Designing a nanobody against a RusA family endodeoxyribonuclease

An arginine on a strand of the target, a RusA family endodeoxyribonuclease, meets both acidic and hydrophobic side chains of the starting nanobody. The site also takes in a helix, further strands and their adjoining loops. All structures and binding effects described here are inferred by computation, not observed in experiments.

Target sequence: MKIDLIIRGNPPSKSNSYKIITIYGHGSLGKTPALKKYERDFELQVPATYKNQLTAYKWCRIYLAVYFDNNRQDLDNSAKIILDCLQKNEVIKNDRAVKFLSMEKRFDKINPRVEIQIEGIDE

Starting nanobody: QVQLQESGGGLVQPGGSLRLSCAASGRDKSLYEMSWFRQAPGKEREFVAVAQWGQTHTFYADSVQGRFTVSRDDAKNTVYLQMNSLKPEDTAVYYCAIDRPSKRSFATYYWGQGTQVTVSS

Predicted complex (target, then binder):
């Protein structure tokens, strides 16, 4: 079972993803407006027909091609945000099911995005 | 090789509507994603809308959300952009584009020649 998905936008940089906020008199991490916007846009781009299609598989293999609008962003931070979004949107069941992850940095100044290929694995 | 032909541009008053078409032709008519971009004078080309792979889902730039509608006719290899409630800020050359699948570090596109949309009193 294979899923091909394209999500337009870039995850924000690590420094622009979280900020310290106060909850019950304690410092905690809250999401920035940039991260919230990326997550909302991600949700809007996931077709309903792609949800829960891999639940029959124990594992999955994921390939990410991330197109940045510049070379200042870290690929690993972007992958973490993308995987969290895939789980939140029920494309994958959880991060622990990811047995193989491959990622590649690319560039597109006018149309930053991630191209995602996911394959269910029975083993 | 793919050729893209836009049509439907013109002059319209604020609040008016236009419908753009982009027909794809050539050897590889099994097209991936067809999308719309625009370029206003003195500005960089920007994303407008796409009909994503799987043909039922669309995505829009914030500036046009709720006013523009993109659709596809896969039998005709044609993408449409219905533009409603047009504003002077929508004045631009509108381009149809196909994002080629690529292993290169930089994205490559096939572009149409563009169609002028002018919104003025």
């Amino acid at each position: 079972m294979k899923i091909d998905l394209i999500i337009r936008g870039n995850p924000p940089s690590k420094s622009n993803s979280y900020k310290i906020i106060t909850i019950y008199g304690h410092g905690s991490l809250g999401k920035t407006p940039a991260l919230k916007k990326y997550e909302r846009d991600f949700e809007l781009q996931v077709p309903a027909t792609y949800k829960n299609q891999l639940t029959a598989y124990k594992w999955c293999r994921i390939y990410l091609a991330v197109y940045f609008d510049n070379n200042r962003q870290d690929l690993d931070n972007s992958a973490k945000i993308i995987l969290d979004c895939l789980q939140k949107n029920e494309v994958i069941k959880n991060d622990r099911a990811v047995k193989f992850l491959s990622m590649e940095k690319r560039f597109d100044k006018i149309n930053p995005r991630v191209e995602i290929q996911i394959e269910g694995i029975d083993e | 090789q793919v050729q893209l032909q836009e049509s439907g541009g013109g002059l319209v008053q604020p609040g008016g509507s236009l419908r753009l078409s982009c027909a794809a032709s050539g050897r590889d008519k099994s097209l991936y994603e067809m999308s719309w971009f625009r370029q206003a004078p003195g500005k960089e080309r920007e994303f407008v809308a796409v009909a994503q792979w799987g043909q039922t889902h669309t995505f829009y730039a914030d500036s046009v959300q709720g006013r523009f509608t993109v659709s596809r006719d896969d039998a005709k290899n044609t993408v449409y952009l219905q533009m409603n409630s047009l504003k002077p800020e929508d004045t631009a050359v509108y381009y149809c584009a196909i994002d080629r699948p690529s292993k290169r570090s930089f994205a490559t596109y096939y572009w149409g020649q563009g169609t002028q949309v002018t919104v003025s009193s």

That arginine is Arg8. Numbering runs sequentially along each chain, not by an antibody scheme. Mutations are always in the binder, and each variant is built on, and compared with, the best design so far.

1. H57S+Y109Q changes CDR2's His57, which packs against target Leu44 and Gln45 and hydrogen-bonds to their backbones, and CDR3's Tyr109, which hydrogen-bonds to target Asp108, Asn111 and Arg113. The variant is a comparable predicted binder and is not kept. It cannot be placed reliably, so the tolerance goes unexplained.

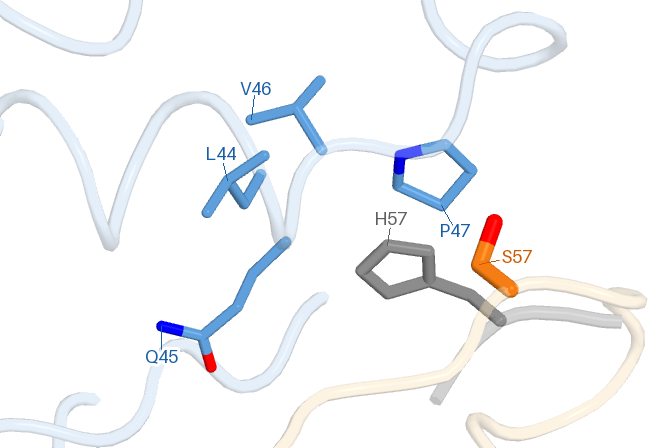
H57S near target Leu44, Gln45 and Pro47, with the old side chain gray, the new one orange and target residues blue. Throughout, dashed lines are the polar contacts of just the one model drawn; only those that persist from model to model count as bonds in the text.

2. F59Q+A107G alters binder Phe59, which lies against target Arg8, Asp41 and Gln45, and binder Ala107, which rests on target Tyr67 and Asp108 and pairs backbones with Phe107. This is a poorer predicted binder, with an uncertain pose. Both mutations remove nonpolar surface, and either could be responsible.

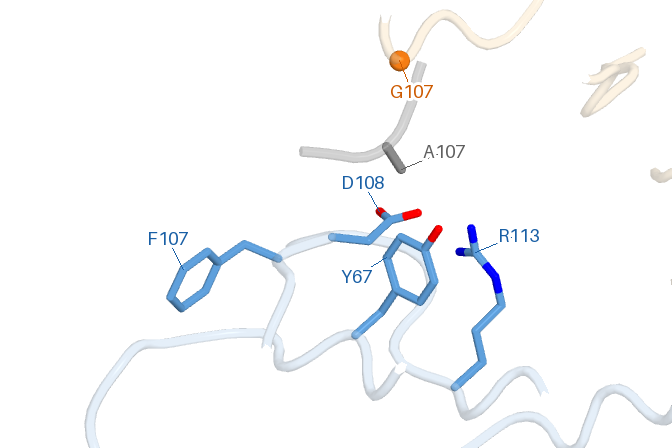
A107G laid onto the earlier pose, near target Tyr67, Phe107 and Asp108.

3. S105N replaces a CDR3 serine whose backbone hydrogen-bonds to that of target Phe107. The result is a poorer predicted binder. No dependable pose emerges, and since asparagine could make the same backbone bond, the contacts do not explain the loss.

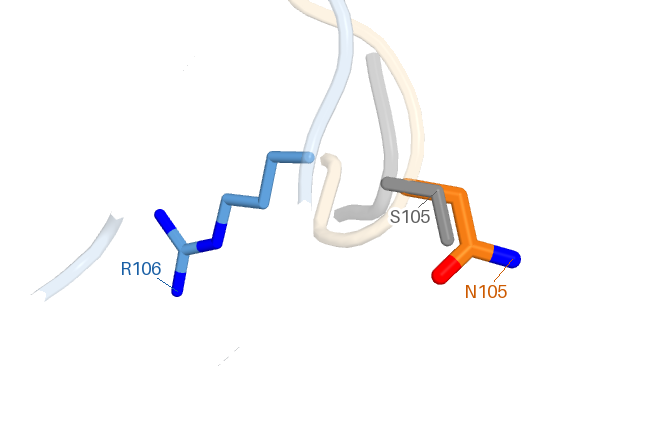
S105N beside target Arg106.

4. D99Q+Y109R changes binder Asp99, salt-bridged to target Arg113 near Glu115, and binder Tyr109, bonded to target Asp108, Asn111 and Arg113. The pair makes a poorer predicted binder. Its placement is unclear; the new arginine might repel target Arg113, but the mutations' effects cannot be separated.

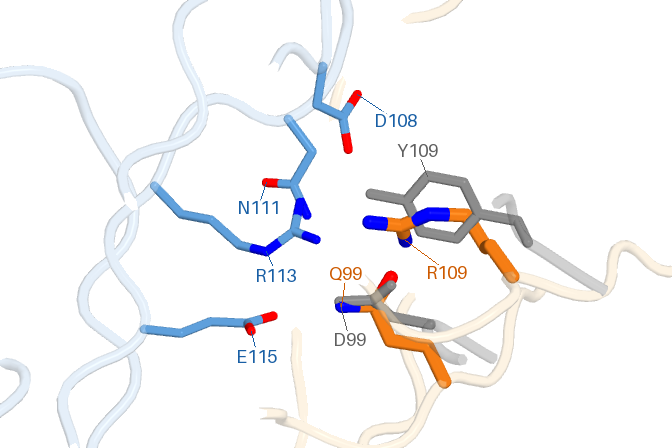
D99Q+Y109R laid onto the earlier pose, near target Asp108, Asn111, Arg113 and Glu115.

5. D99K reverses the charge of the aspartate that pairs with target Arg113. This variant is a poorer predicted binder, so the starting design stands. The pose is unresolved, though a lysine facing an arginine plausibly brings repulsion.

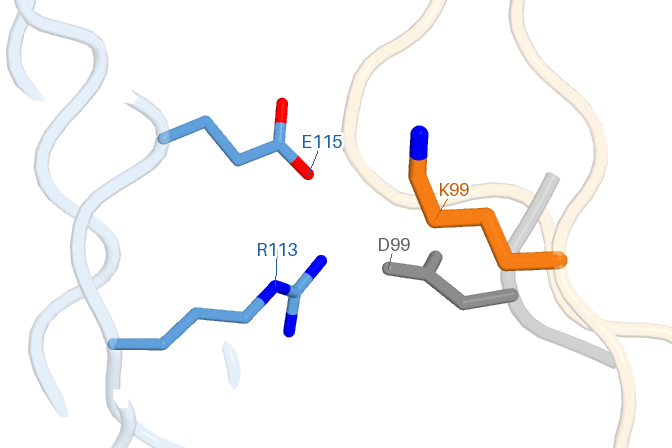
D99K laid onto the earlier pose, near target Arg113 and Glu115.

6. H57N+F106V replaces binder His57, lying against target Leu44 and Gln45, and binder Phe106, packed against target Phe107. A better predicted binder results, and both mutations are carried forward. Binder Asn57 bonds to the backbone of target Gln45 and rests on Pro47. Binder Val106 only grazes target Phe107, and binder Ser102 loses its backbone bond to target Arg106. A compact amide may suit the target loop, though neither mutation is tested alone.

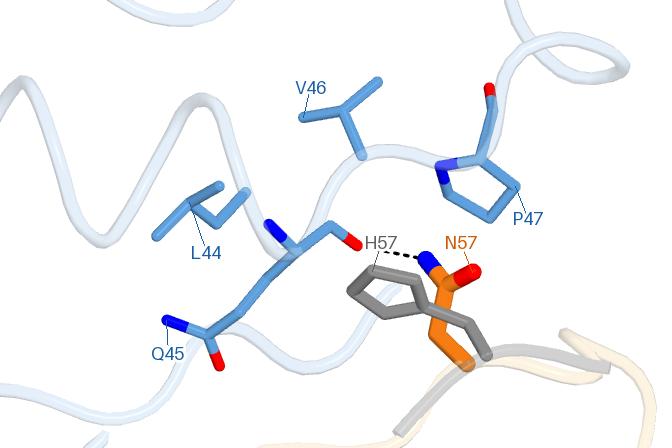
H57N near target Leu44, Gln45 and Pro47.

7. S105G+Y109F alters binder Ser105, the backbone partner of target Phe107, and binder Tyr109, which bonds to target Asp108, Asn111 and Arg113. The variant is a much poorer predicted binder and has no reliable pose. Glycine may loosen CDR3, while phenylalanine lacks tyrosine's hydrogen-bonding hydroxyl; either could matter.

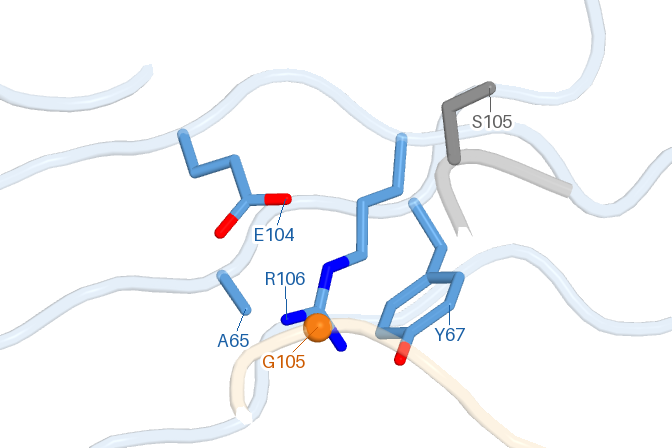
S105G laid onto the earlier pose, near target Tyr67, Glu104 and Arg106.

8. V50Y enlarges a CDR2 valine that sits against target Arg8. It gives a poorer predicted binder. The new contacts are uncertain, but the ring may crowd an arginine already flanked by binder Phe47 and Phe59.

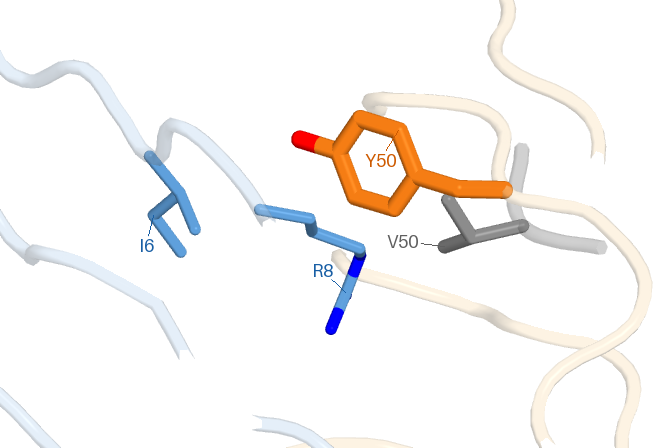
V50Y near target Ile6 and Arg8.

9. S102V replaces a CDR3 serine that now only brushes target Arg106. The variant is about as good a predicted binder and is not kept. Valine finds no consistent partner, suggesting that this position lies at the margin of the interface.

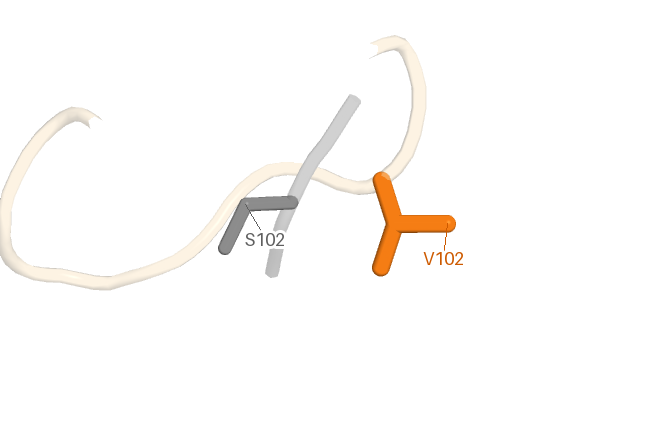
S102V, with no target residue close enough to draw.

10. G54A adds a methyl group to a CDR2 glycine in faint contact with target Tyr50. This is a better predicted binder and becomes the best design so far. The alanine's backbone hydrogen-bonds to Tyr50, while binder Gln55 gains packing on target Ile6 and bonds to the backbones of Ile6 and Gln45. Alanine restricts backbone motion and may settle the loop so that its neighbour engages.

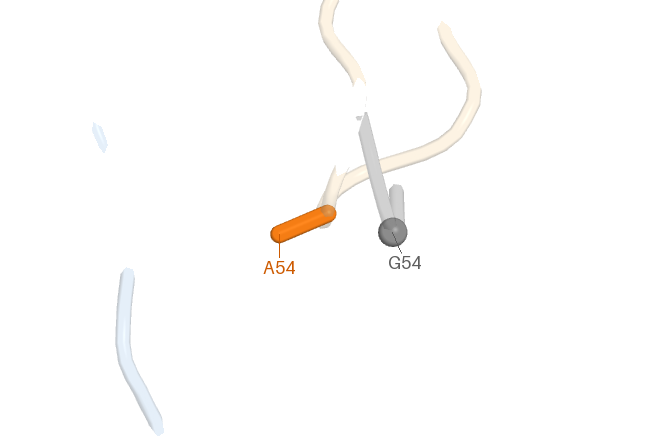
G54A, with no target residue near enough to show.

11. F59N+K103F changes binder Phe59, packed against target Arg8, Asp41 and Gln45, and binder Lys103, which skims target Glu104 and Arg106. The outcome is a much poorer predicted binder that cannot be placed with confidence. Losing the well-packed ring is a plausible cause, although K103F may contribute.

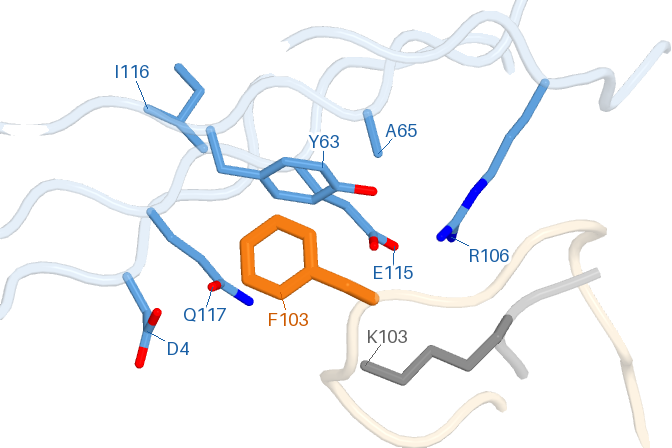
K103F laid onto the earlier pose, near target Tyr63, Arg106 and Glu115.

12. Q55L+S102W replaces binder Gln55, which contacts target Leu5, Ile6, Pro47 and Tyr50 and bonds to the Ile6 and Gln45 backbones, and binder Ser102, lightly touching target Tyr67 and Arg106. Together they make a much poorer predicted binder. Leucine retains only Pro47 and Tyr50, and binder Ala54 loses its bond. Tryptophan lies against target Glu115, Ile116 and Gln117, its backbone bonding to Glu115, and the backbone of binder Arg104 bonds to target Arg106. These gains may reflect a shifted pose that fails to make up for the lost CDR2 bonds.

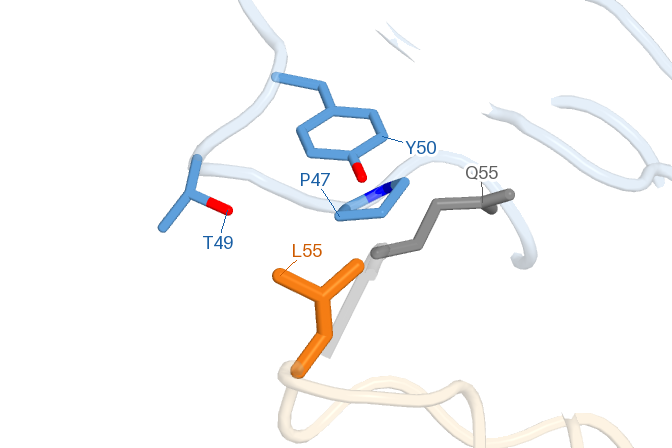
Q55L near target Pro47, Thr49 and Tyr50, with the old binder laid onto the new pose.

13. E33D+Q52Y changes CDR1's Glu33, which touches target Ile6 and salt-bridges Arg8, and CDR2's Gln52, which scarcely reaches target Ile6, Arg8 and Gln45. The variant is a better predicted binder, and both mutations stay. The tyrosine packs against Ile6 and hydrogen-bonds to Gln45, and binder Phe59 gains target Leu44. The shorter aspartate gives up the salt bridge and only grazes Ile6, while binder Val50 loses its packing and Ala54 its bond. The ring may fill this space better, but credit belongs to the pair.

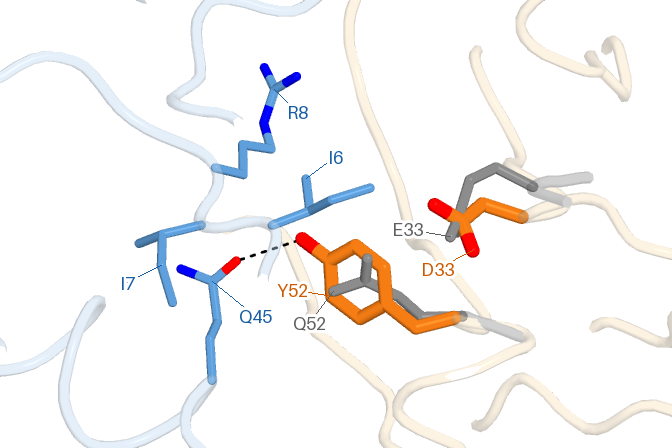
E33D+Q52Y near target Ile6, Arg8 and Gln45.

14. D99F replaces the aspartate bridged to target Arg113 and close to the like-charged Glu115. It yields a similar predicted binder and is not adopted. The ring lies against target Asn111 and Arg113. Binder Tyr52, Asp62 and Tyr109 gain contacts with target Arg8, Arg40 and Asn111 respectively, while binder Phe37, Glu44 and Ser105 lose theirs with target Asn111, Lys109 and Phe107. Gains apparently balance losses, so the aspartate's salt bridge seems replaceable.

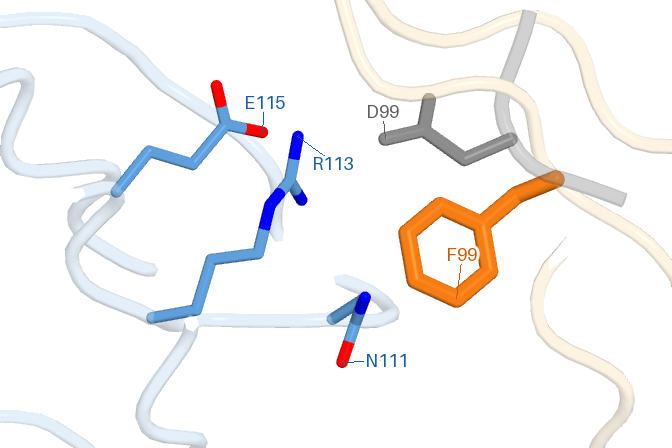
D99F near target Asn111, Arg113 and Glu115.

15. Y52L exchanges the tyrosine that covers target Ile6 and bonds to Gln45. This single mutation makes a much poorer predicted binder, without a trustworthy pose. Leucine offers neither a flat ring nor a hydroxyl, suggesting that hydrophobicity alone is insufficient here.

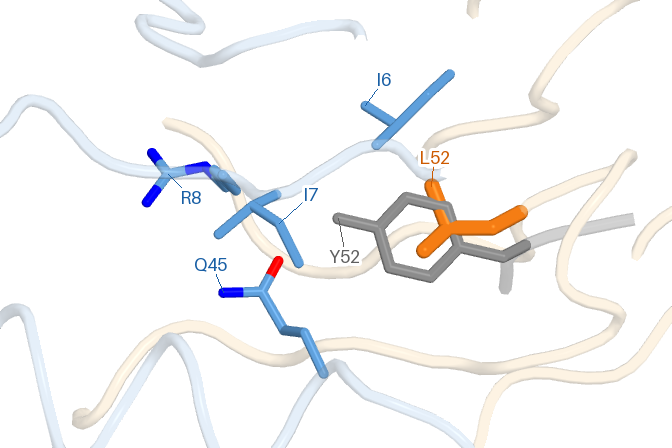
Y52L near target Ile6, Arg8 and Gln45.

16. F59D+K103Y changes binder Phe59, now against target Arg8, Asp41, Leu44 and Gln45, and binder Lys103, just touching target Glu104 and Arg106. The result is a much poorer predicted binder. Its pose is uncertain; aspartate probably sacrifices packing and repels target Asp41, though K103Y may share the blame.

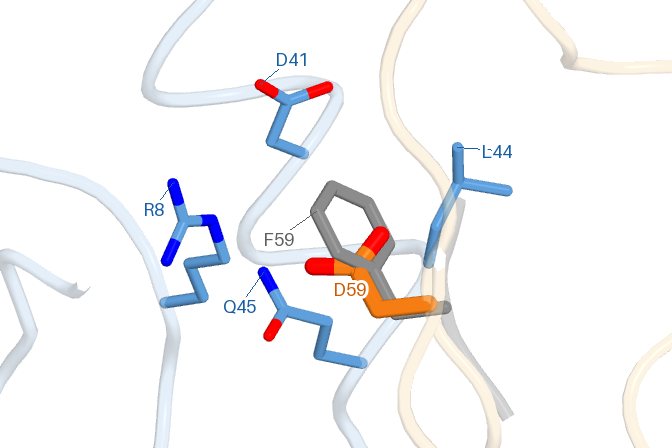
F59D laid onto the earlier pose, near target Arg8, Asp41, Leu44 and Gln45.

The best design overall is variant 13, carrying E33D+Q52Y+G54A+H57N+F106V. It is a much better predicted binder than the start, and its modelled interface is moderately confident.

Final sequence: QVQLQESGGGLVQPGGSLRLSCAASGRDKSLYDMSWFRQAPGKEREFVAVAYWAQTNTFYADSVQGRFTVSRDDAKNTVYLQMNSLKPEDTAVYYCAIDRPSKRSVATYYWGQGTQVTVSS

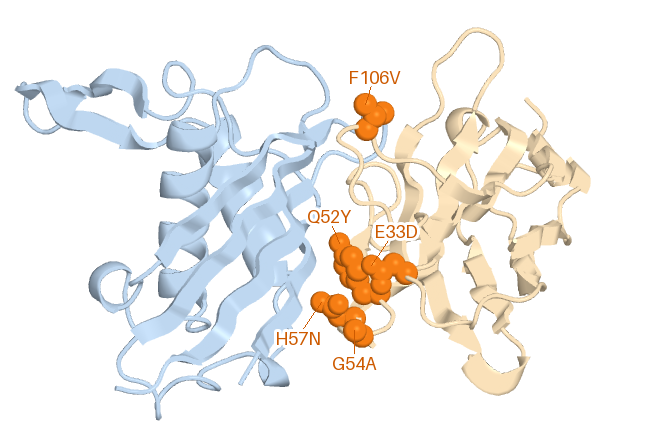
The final complex, with the target pale blue, the binder pale orange and side chains that differ from the start as orange spheres.

What does this target want? In CDR2, the predictions favor aromatic packing combined with hydrogen bonds. They prefer tyrosine at 52, against target Ile6 and Gln45, and alanine over glycine at 54. Paired mutations suggest, less directly, phenylalanine at 59 across target Arg8 and the helix, and amides at 55 and 57 to bond with the target backbone.

In CDR3, they favor keeping Ser105 and Ala107, which pair backbones with target Phe107, and probably Tyr109, although its evidence is mixed. Position 99 accepts aspartate or phenylalanine, and 102 serine or valine. Framework residues complete the interface but are untested: binder Phe37 and Trp111 on target Ile110, binder Phe47 on target Arg8, and binder Glu44 and Asp62 paired with target Lys109 and Lys37.

The predictions argue against tyrosine at 50, leucine at 52, lysine at 99 and asparagine at 105. More tentatively, they also discourage polar replacements at 59 and glycine where CDR3 pairs with the target backbone.